Shaping a minibinder against a DUF3597 domain-containing protein

The target is a DUF3597 domain-containing protein, with this sequence: MTDKQPNLGIDGYPRKKQDDEKISQDVLALFNTPSGQEVLKYLRSITIDVISGANISDNELRHLEGQRYLVALIIRRMNHATSIKSKDNE

We start from this 89-residue minibinder: MSSSSSSKSELKAKLIKARSQLTELQIKILGKLDAGEPPSKEAVKAFIEYMEEAIELAKKLGSPASKFIAKAIARRGKEIEEQIKKIKS

Predicted starting complex, target first:
């Protein structure tokens, strides 16, 4: 039937669970440093937190959407890795 | 409308603002779902309200980028709904 779920990673690509978790753990390890947190603040400030848009072109609006998605994916990966650590401490 | 250029700019700014709110809510909701936990009902309600606002703004704009954004938002809403059902089952 149609209820078989594809083995998709958080990014929507086919991935083994172990491989997907490894990516999240690597992302967390990188960004969970003081410099990583500063870089993340920077990336957020030019993507997710952007509110001005009165004069942007249609192409710029589309580029912003892609940039926003990528930065949100990084944050989602960090949260995913954090949830793995909580589960491992059972 | 002869002043539509100003109105179009205002619609773009509103769409970008709504999309920023959706991204914040998406992160909170998906964080709970990735952990196997139900997200707060308040966060889901807010996401739906901003999603409906963003889709309406995109319809008014009608540009290729606004159509792309509307489809991306709708797909994310469907993914969230599906993941919530998995936790309940």
């Amino acid at each position: 039937m149609t209820d078989k779920q594809p083995n998709l990673g958080i990014d929507g690509y086919p991935r083994k669970k172990q491989d997907d978790e490894k990516i999240s753990q690597d992302v967390l390890a990188l960004f969970n440093t003081p410099s990583g947190q500063e870089v993340l603040k920077y990336l957020r400030s030019i993507t997710i937190d952007v509110i001005s848009g009165a004069n942007i072109s249609d192409n710029e609006l589309r580029h912003l959407e892609g940039q926003r998605y990528l930065v949100a994916l990084i944050i989602r990966r960090m949260n995913h890795a954090t949830s793995i650590k909580s589960k491992d401490n059972e | 409308m002869s002043s539509s250029s100003s109105s179009k700019s205002e619609l773009k700014a509103k769409l970008i603002k709504a999309r920023s709110q959706l991204t914040e809510l998406q992160i909170k909701i998906l964080g709970k779902l990735d952990a196997g936990e139900p997200p707060s009902k308040e966060a889901v309600k807010a996401f739906i309200e901003y999603m409906e606002e963003a889709i309406e703004l995109a319809k008014k704009l009608g540009s290729p980028a606004s159509k792309f954004i509307a489809k991306a938002i709708a797909r994310r809403g469907k993914e969230i709904e599906e993941q919530i059902k998995k936790i309940k089952s």

The site is mostly helical. The target offers hydrophobic side chains such as I48, L61 and I75, charged ones such as R44, D58, E65, R68 and R76, and a loop around A54. The binder meets them mainly with its first and third helices. All structures and effects on binding here are computed, and none is measured. Each mutant is compared with the best design so far, the reference, and mutations always refer to the binder.

We begin with A35F+I69L, which scores far below the reference. Binder A35 only grazes target S83, while binder I69 rests against target L61 and E65. The mutant cannot be placed reliably, so we have no new contacts to inspect. A bulky ring or a differently branched side chain could each disturb the fit.

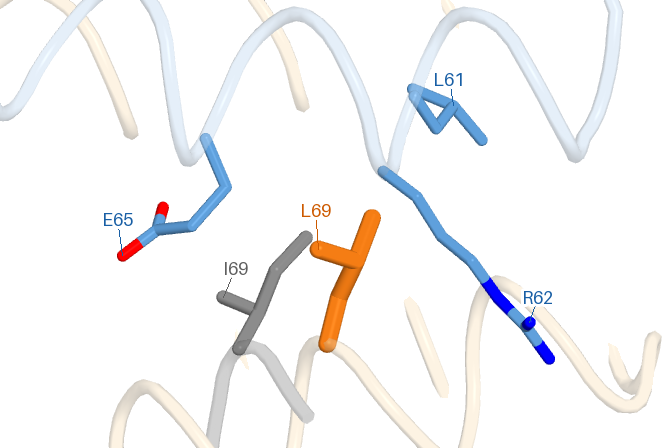
I69L beside target L61, R62 and E65, with the old side chain in gray, the new one in orange and the target's residues in blue. Each close-up shows one of several predicted models, with close polar atoms joined by dashes; some don't hold up in repeat predictions, and the text doesn't count them.

R19H+L30V+A72L is expected to hurt badly. In the reference, binder R19 forms a salt bridge with target E65, binder L30 leans on target R76, and binder A72 just reaches target E65. The mutant's position is uncertain. Histidine is shorter than arginine and mostly neutral, so a lost salt bridge is one plausible cause.

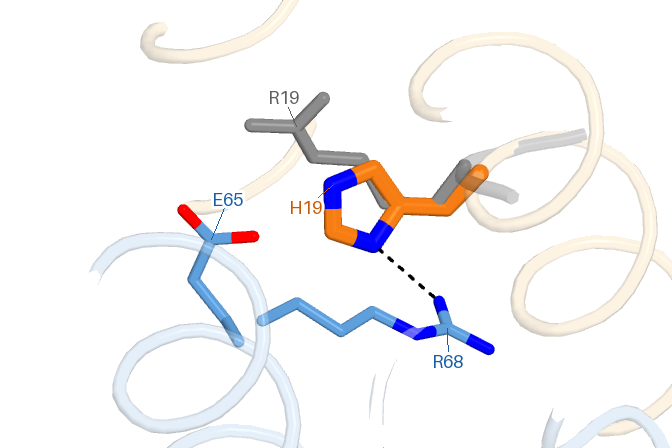
R19H with target E65 and R68.

For S9D+S20L, binding is predicted to weaken sharply. Both serines hydrogen-bond to the target backbone, S9 at A54 and S20 at I48 and V50. No dependable complex emerges, but neither replacement side chain can normally donate such a bond, and leucine may be too large for a spot so close to the target backbone.

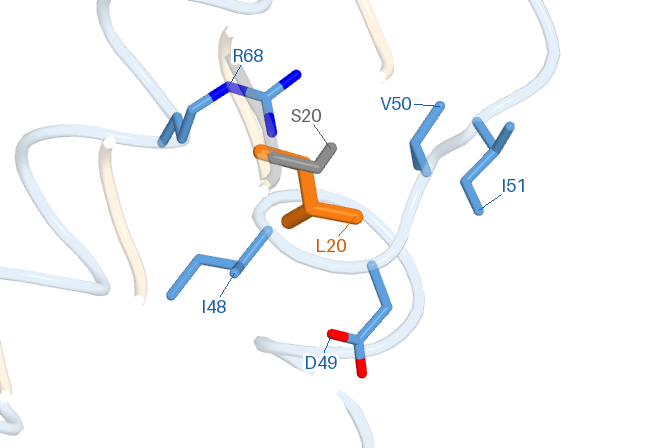
S20L laid onto the reference pose, with target I48, D49, V50, I51 and R68.

S9Q+E24A scores below the reference. Binder Q9 gives up the hydrogen bond to target A54 and only brushes target N55. Binder A24 loses both the salt bridge to target R44 and the contact with target I48. Relief from the nearby negative charge of target D49 apparently does not make up for these losses.

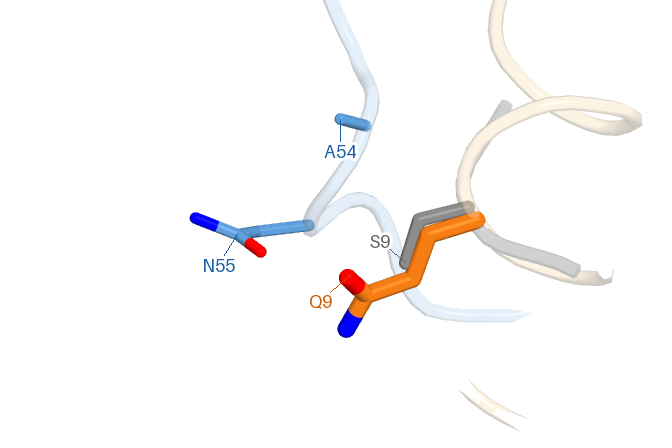
S9Q with target A54 and N55.

With I16Y+I27L, we expect binding to suffer greatly. Binder I16 nestles among target V50, I51, G53, I56 and L61, and binder I27 lies against target A72 and I75. The mutant has no trustworthy placement. Tyrosine may overfill the first patch, or leucine may be the wrong shape for the second.

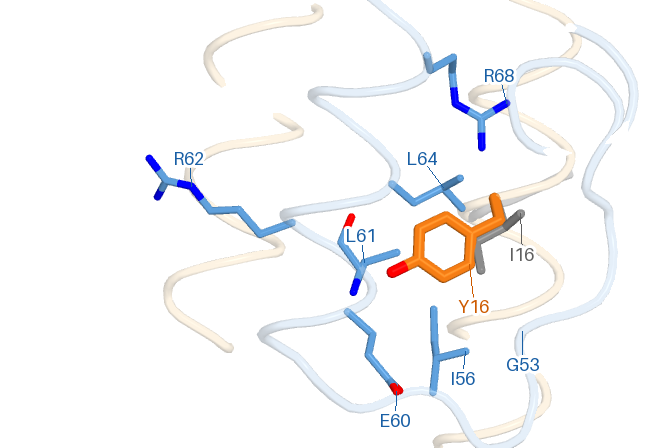
I16Y laid onto the reference pose, with target G53, I56, E60, L61, R62, L64 and R68.

S9D+A35G+S63D falls far below the reference. It replaces the serines that hydrogen-bond to target A54 and D58, along with the alanine near target S83. Again the binding mode is unresolved. An aspartate at binder position 63 would probably repel target D58, and glycine can loosen a helix, though neither effect is isolated.

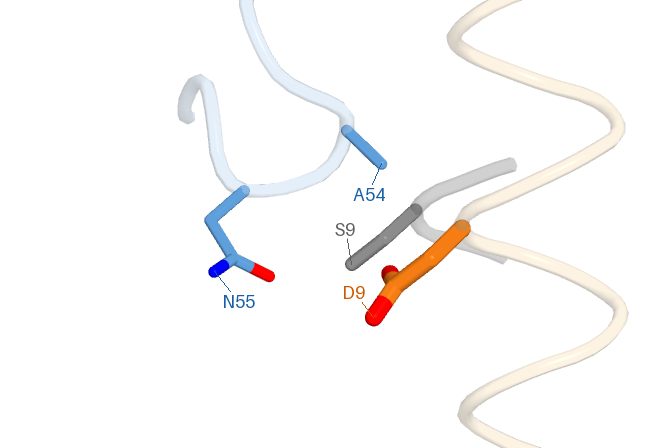
S9D with target A54 and N55.

S9N+R76L is predicted to strengthen binding. Binder N9 stays against target A54 and trades the backbone hydrogen bond there for one with target N55. Binder R76 sat close to the target's own R76, positive against positive, whereas leucine is neutral and makes no lasting contact. The short amide, the relieved repulsion or both may explain the gain. We carry both mutations into the new reference.

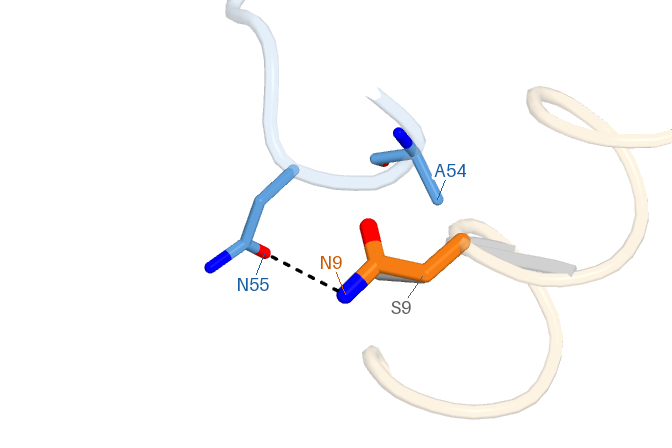
S9N with target A54 and N55.

R19I+I69V is expected to hurt a great deal. Binder I19 still touches target R68, but the salt bridge to target E65 is gone. The smaller V69 keeps its partners, target L61 and E65. Elsewhere, binder A65 loses its backbone hydrogen bond to target D58, and binder I16 shifts from target L61 to L64. New hydrogen bonds from binder T23 and Q26 to target R68 do not appear to compensate.

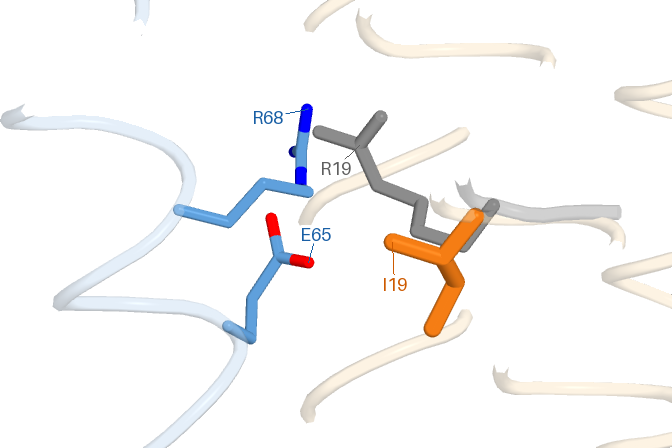
R19I with target E65 and R68.

K12I+R19W+F68Q also scores far lower than the reference. Binder I12 swaps a hydrogen bond to the backbone of target I56 for nonpolar contact. Binder W19 spreads across target L64, E65 and R68 but cannot form the salt bridge. Binder Q68 hydrogen-bonds to target R62, where phenylalanine lay against both R62 and E65. Every mutant lacking R19 has fared poorly, which suggests its charge matters, although it never changes alone.

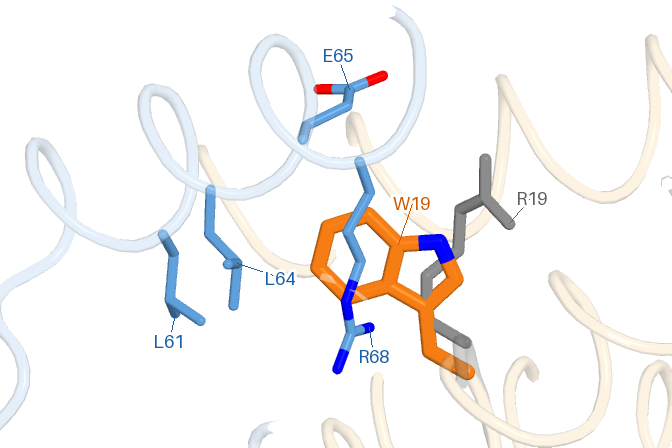
R19W with target L61, L64, E65 and R68.

A large drop in binding is predicted for E24I+I69V. Binder I24 only skims target I48 and D49, and the salt bridge to target R44 disappears. V69 again keeps its neighbors, and again binder A65 loses its hydrogen bond to target D58. That repeat hints that valine subtly reseats the third helix. A new salt bridge from binder K12 to target D58 does not rescue the mutant.

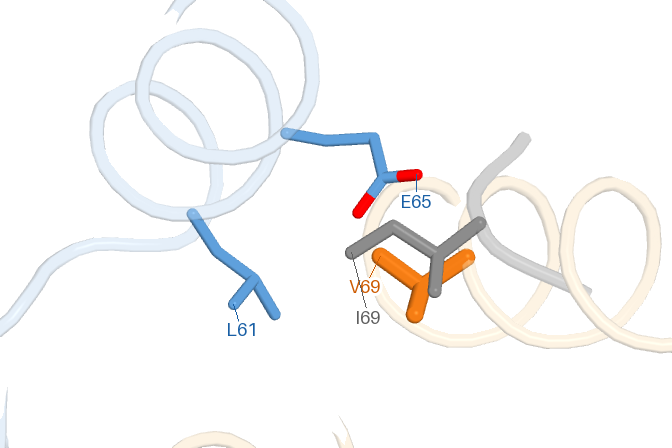
I69V with target L61 and E65.

D34F+A65M is expected to hurt severely. In the reference, binder D34 forms a salt bridge with target R76, and binder A65 tucks against target D58, L61 and R62. The mutant's contacts cannot be read with confidence. Phenylalanine removes the charge pairing, and methionine may need more room than the alanine site offers.

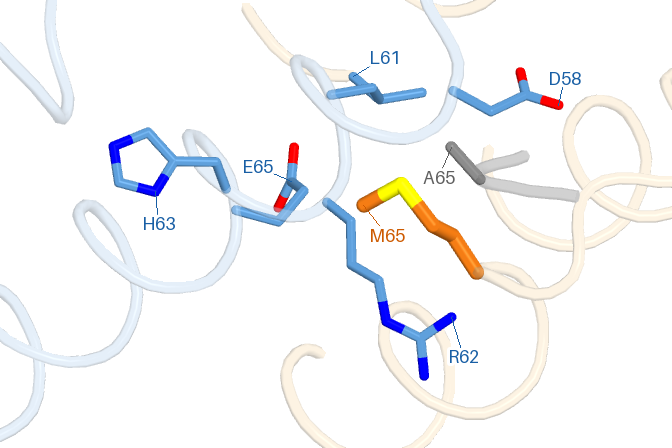
A65M with target D58, L61, R62, H63 and E65.

D34Y+P64Q+I69L scores well below the reference too, by a large margin. It again removes the charge facing target R76 and reshapes the side chain against target L61 and E65. It also replaces a proline that grazes target D58 and may help start the third helix. With no reliable complex, we cannot separate these effects.

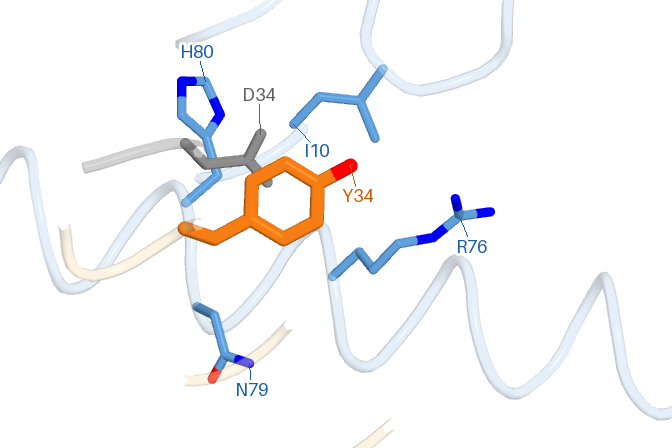
D34Y with target I10, R76, N79 and H80.

A35G+A65Q is predicted to weaken binding. Binder G35 remains at the fringe, near target S83 and K87. Binder Q65 gains a hydrogen bond to target N59, but loses the backbone bond to target D58 and the contact with target L61. Binder F68 also leaves target E65. As with methionine, a longer side chain at binder position 65 may keep the helix from settling closely.

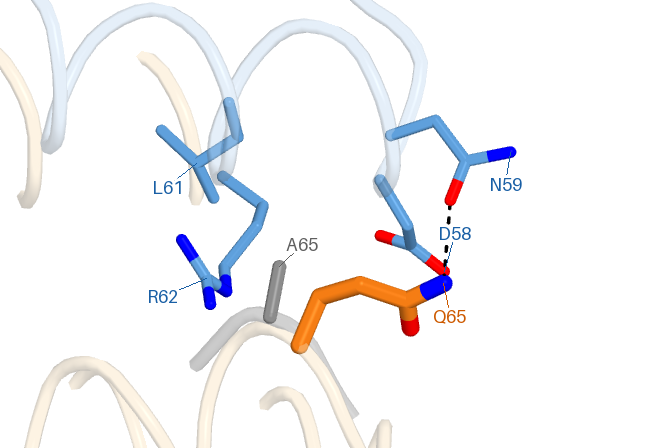
A65Q with target D58, N59, L61 and R62.

T23W+S63T is expected to help. Binder T23 touched target I48 and R68, and tryptophan extends that reach to target E65, Y69 and A72. Binder T63 keeps the hydrogen bond to target D58 and now rests against that residue too. Meanwhile, the backbone of binder I16 gains a hydrogen bond to target R68, and binder R19 moves away from that like charge. Added nonpolar contact at either position may contribute, and this mutant becomes the reference.

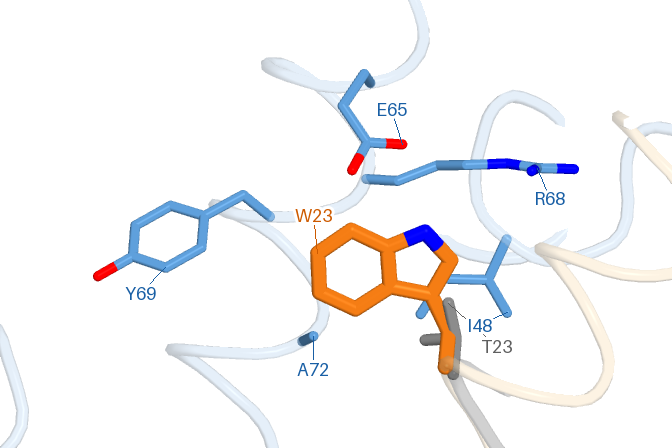
T23W with target I48, E65, R68, Y69 and A72.

A35S+I69M lands far below the new reference. Binder S35 makes only glancing contact, and M69 touches target L61 and E65 just as isoleucine did. Binder W23 loses target I48, and binder I16 loses its bond to target R68, but the contacts hardly explain so large a fall. Leucine, valine and methionine at binder position 69 have all appeared in poor mutants, so isoleucine's exact shape may matter.

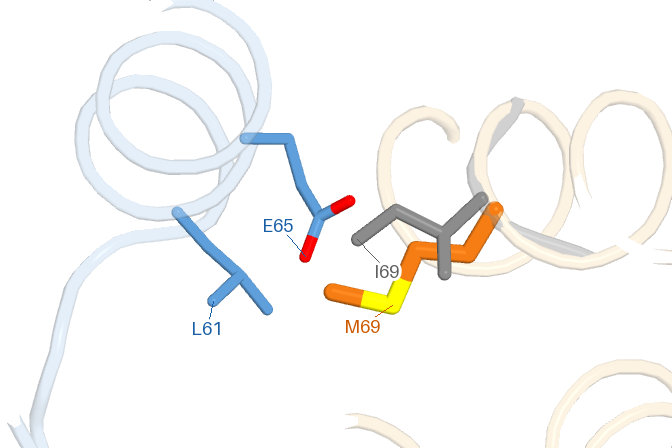
I69M with target L61 and E65.

For S20G+W23I+G31A, the prediction is stronger binding. Binder G20 gives up serine's hydrogen bond to the backbone of target I48. Binder I23 covers less than tryptophan, keeping only target I48 and R68. Binder A31 reaches target N79, where glycine had no steady contact. Smaller side chains at 20 and 23 may let the helix sit more comfortably, and alanine may stabilize it, but the contacts alone do not account for the gain. All three mutations are kept.

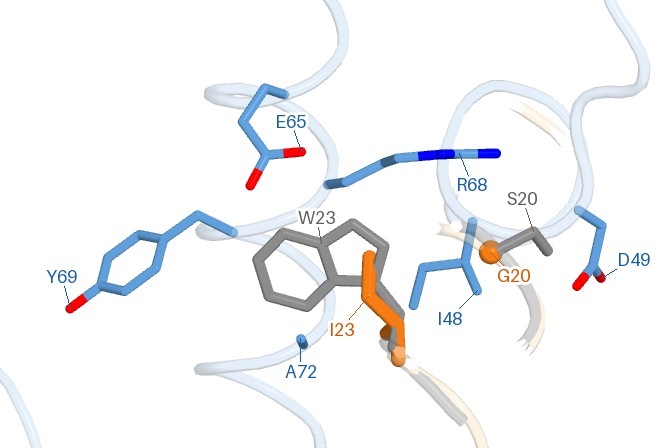
W23I and S20G with target I48, D49, E65, R68, Y69 and A72.

That mutant is the best overall. It carries S9N+S20G+T23I+G31A+S63T+R76L relative to the start, scores far above it, and has a confidently modelled interface. Its sequence is: MSSSSSSKNELKAKLIKARGQLIELQIKILAKLDAGEPPSKEAVKAFIEYMEEAIELAKKLGTPASKFIAKAIARLGKEIEEQIKKIKS

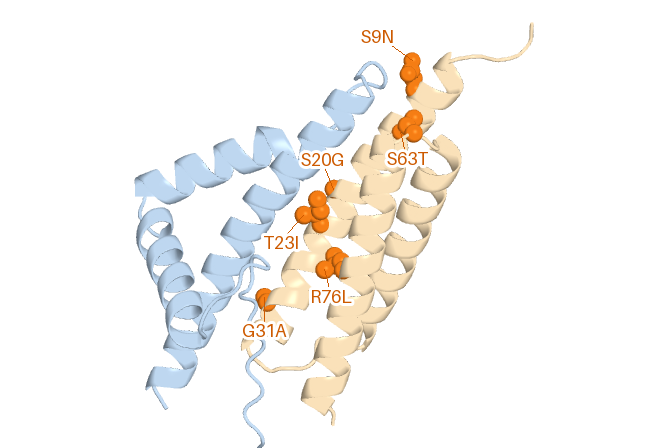
The whole final complex, with the target in pale blue, the binder in pale orange and the side chains that differ from the start as orange spheres.

So what does this target want? Since mutations always came in groups, the preferences are inferences. The predictions favor a hydrophobic stripe on the binder's first helix: I16 against target I56, L61 and L64, a nonpolar residue at 23 against target I48 and R68, I27 against target I75, and L30 against target R76. On the third helix, they favor keeping F68 and I69 over the target's L61, R62 and E65.

Around that core, they favor matched charges, with binder R19 facing target E65, binder E24 facing target R44 and binder D34 facing target R76, and a neutral residue at binder position 76. Binder K12 holds the backbone of target I56, a short neutral polar residue suits position 9, and a small hydroxyl side chain at 63 pairs with target D58. Binder positions 20 and 65 do best small, with alanine at 31 and 35.

The predictions argue against trading those salt bridges for hydrophobic bulk, putting aspartate at binder position 9 or 63, and crowding position 16, 20 or 65. Even conservative replacements for binder I69 look risky.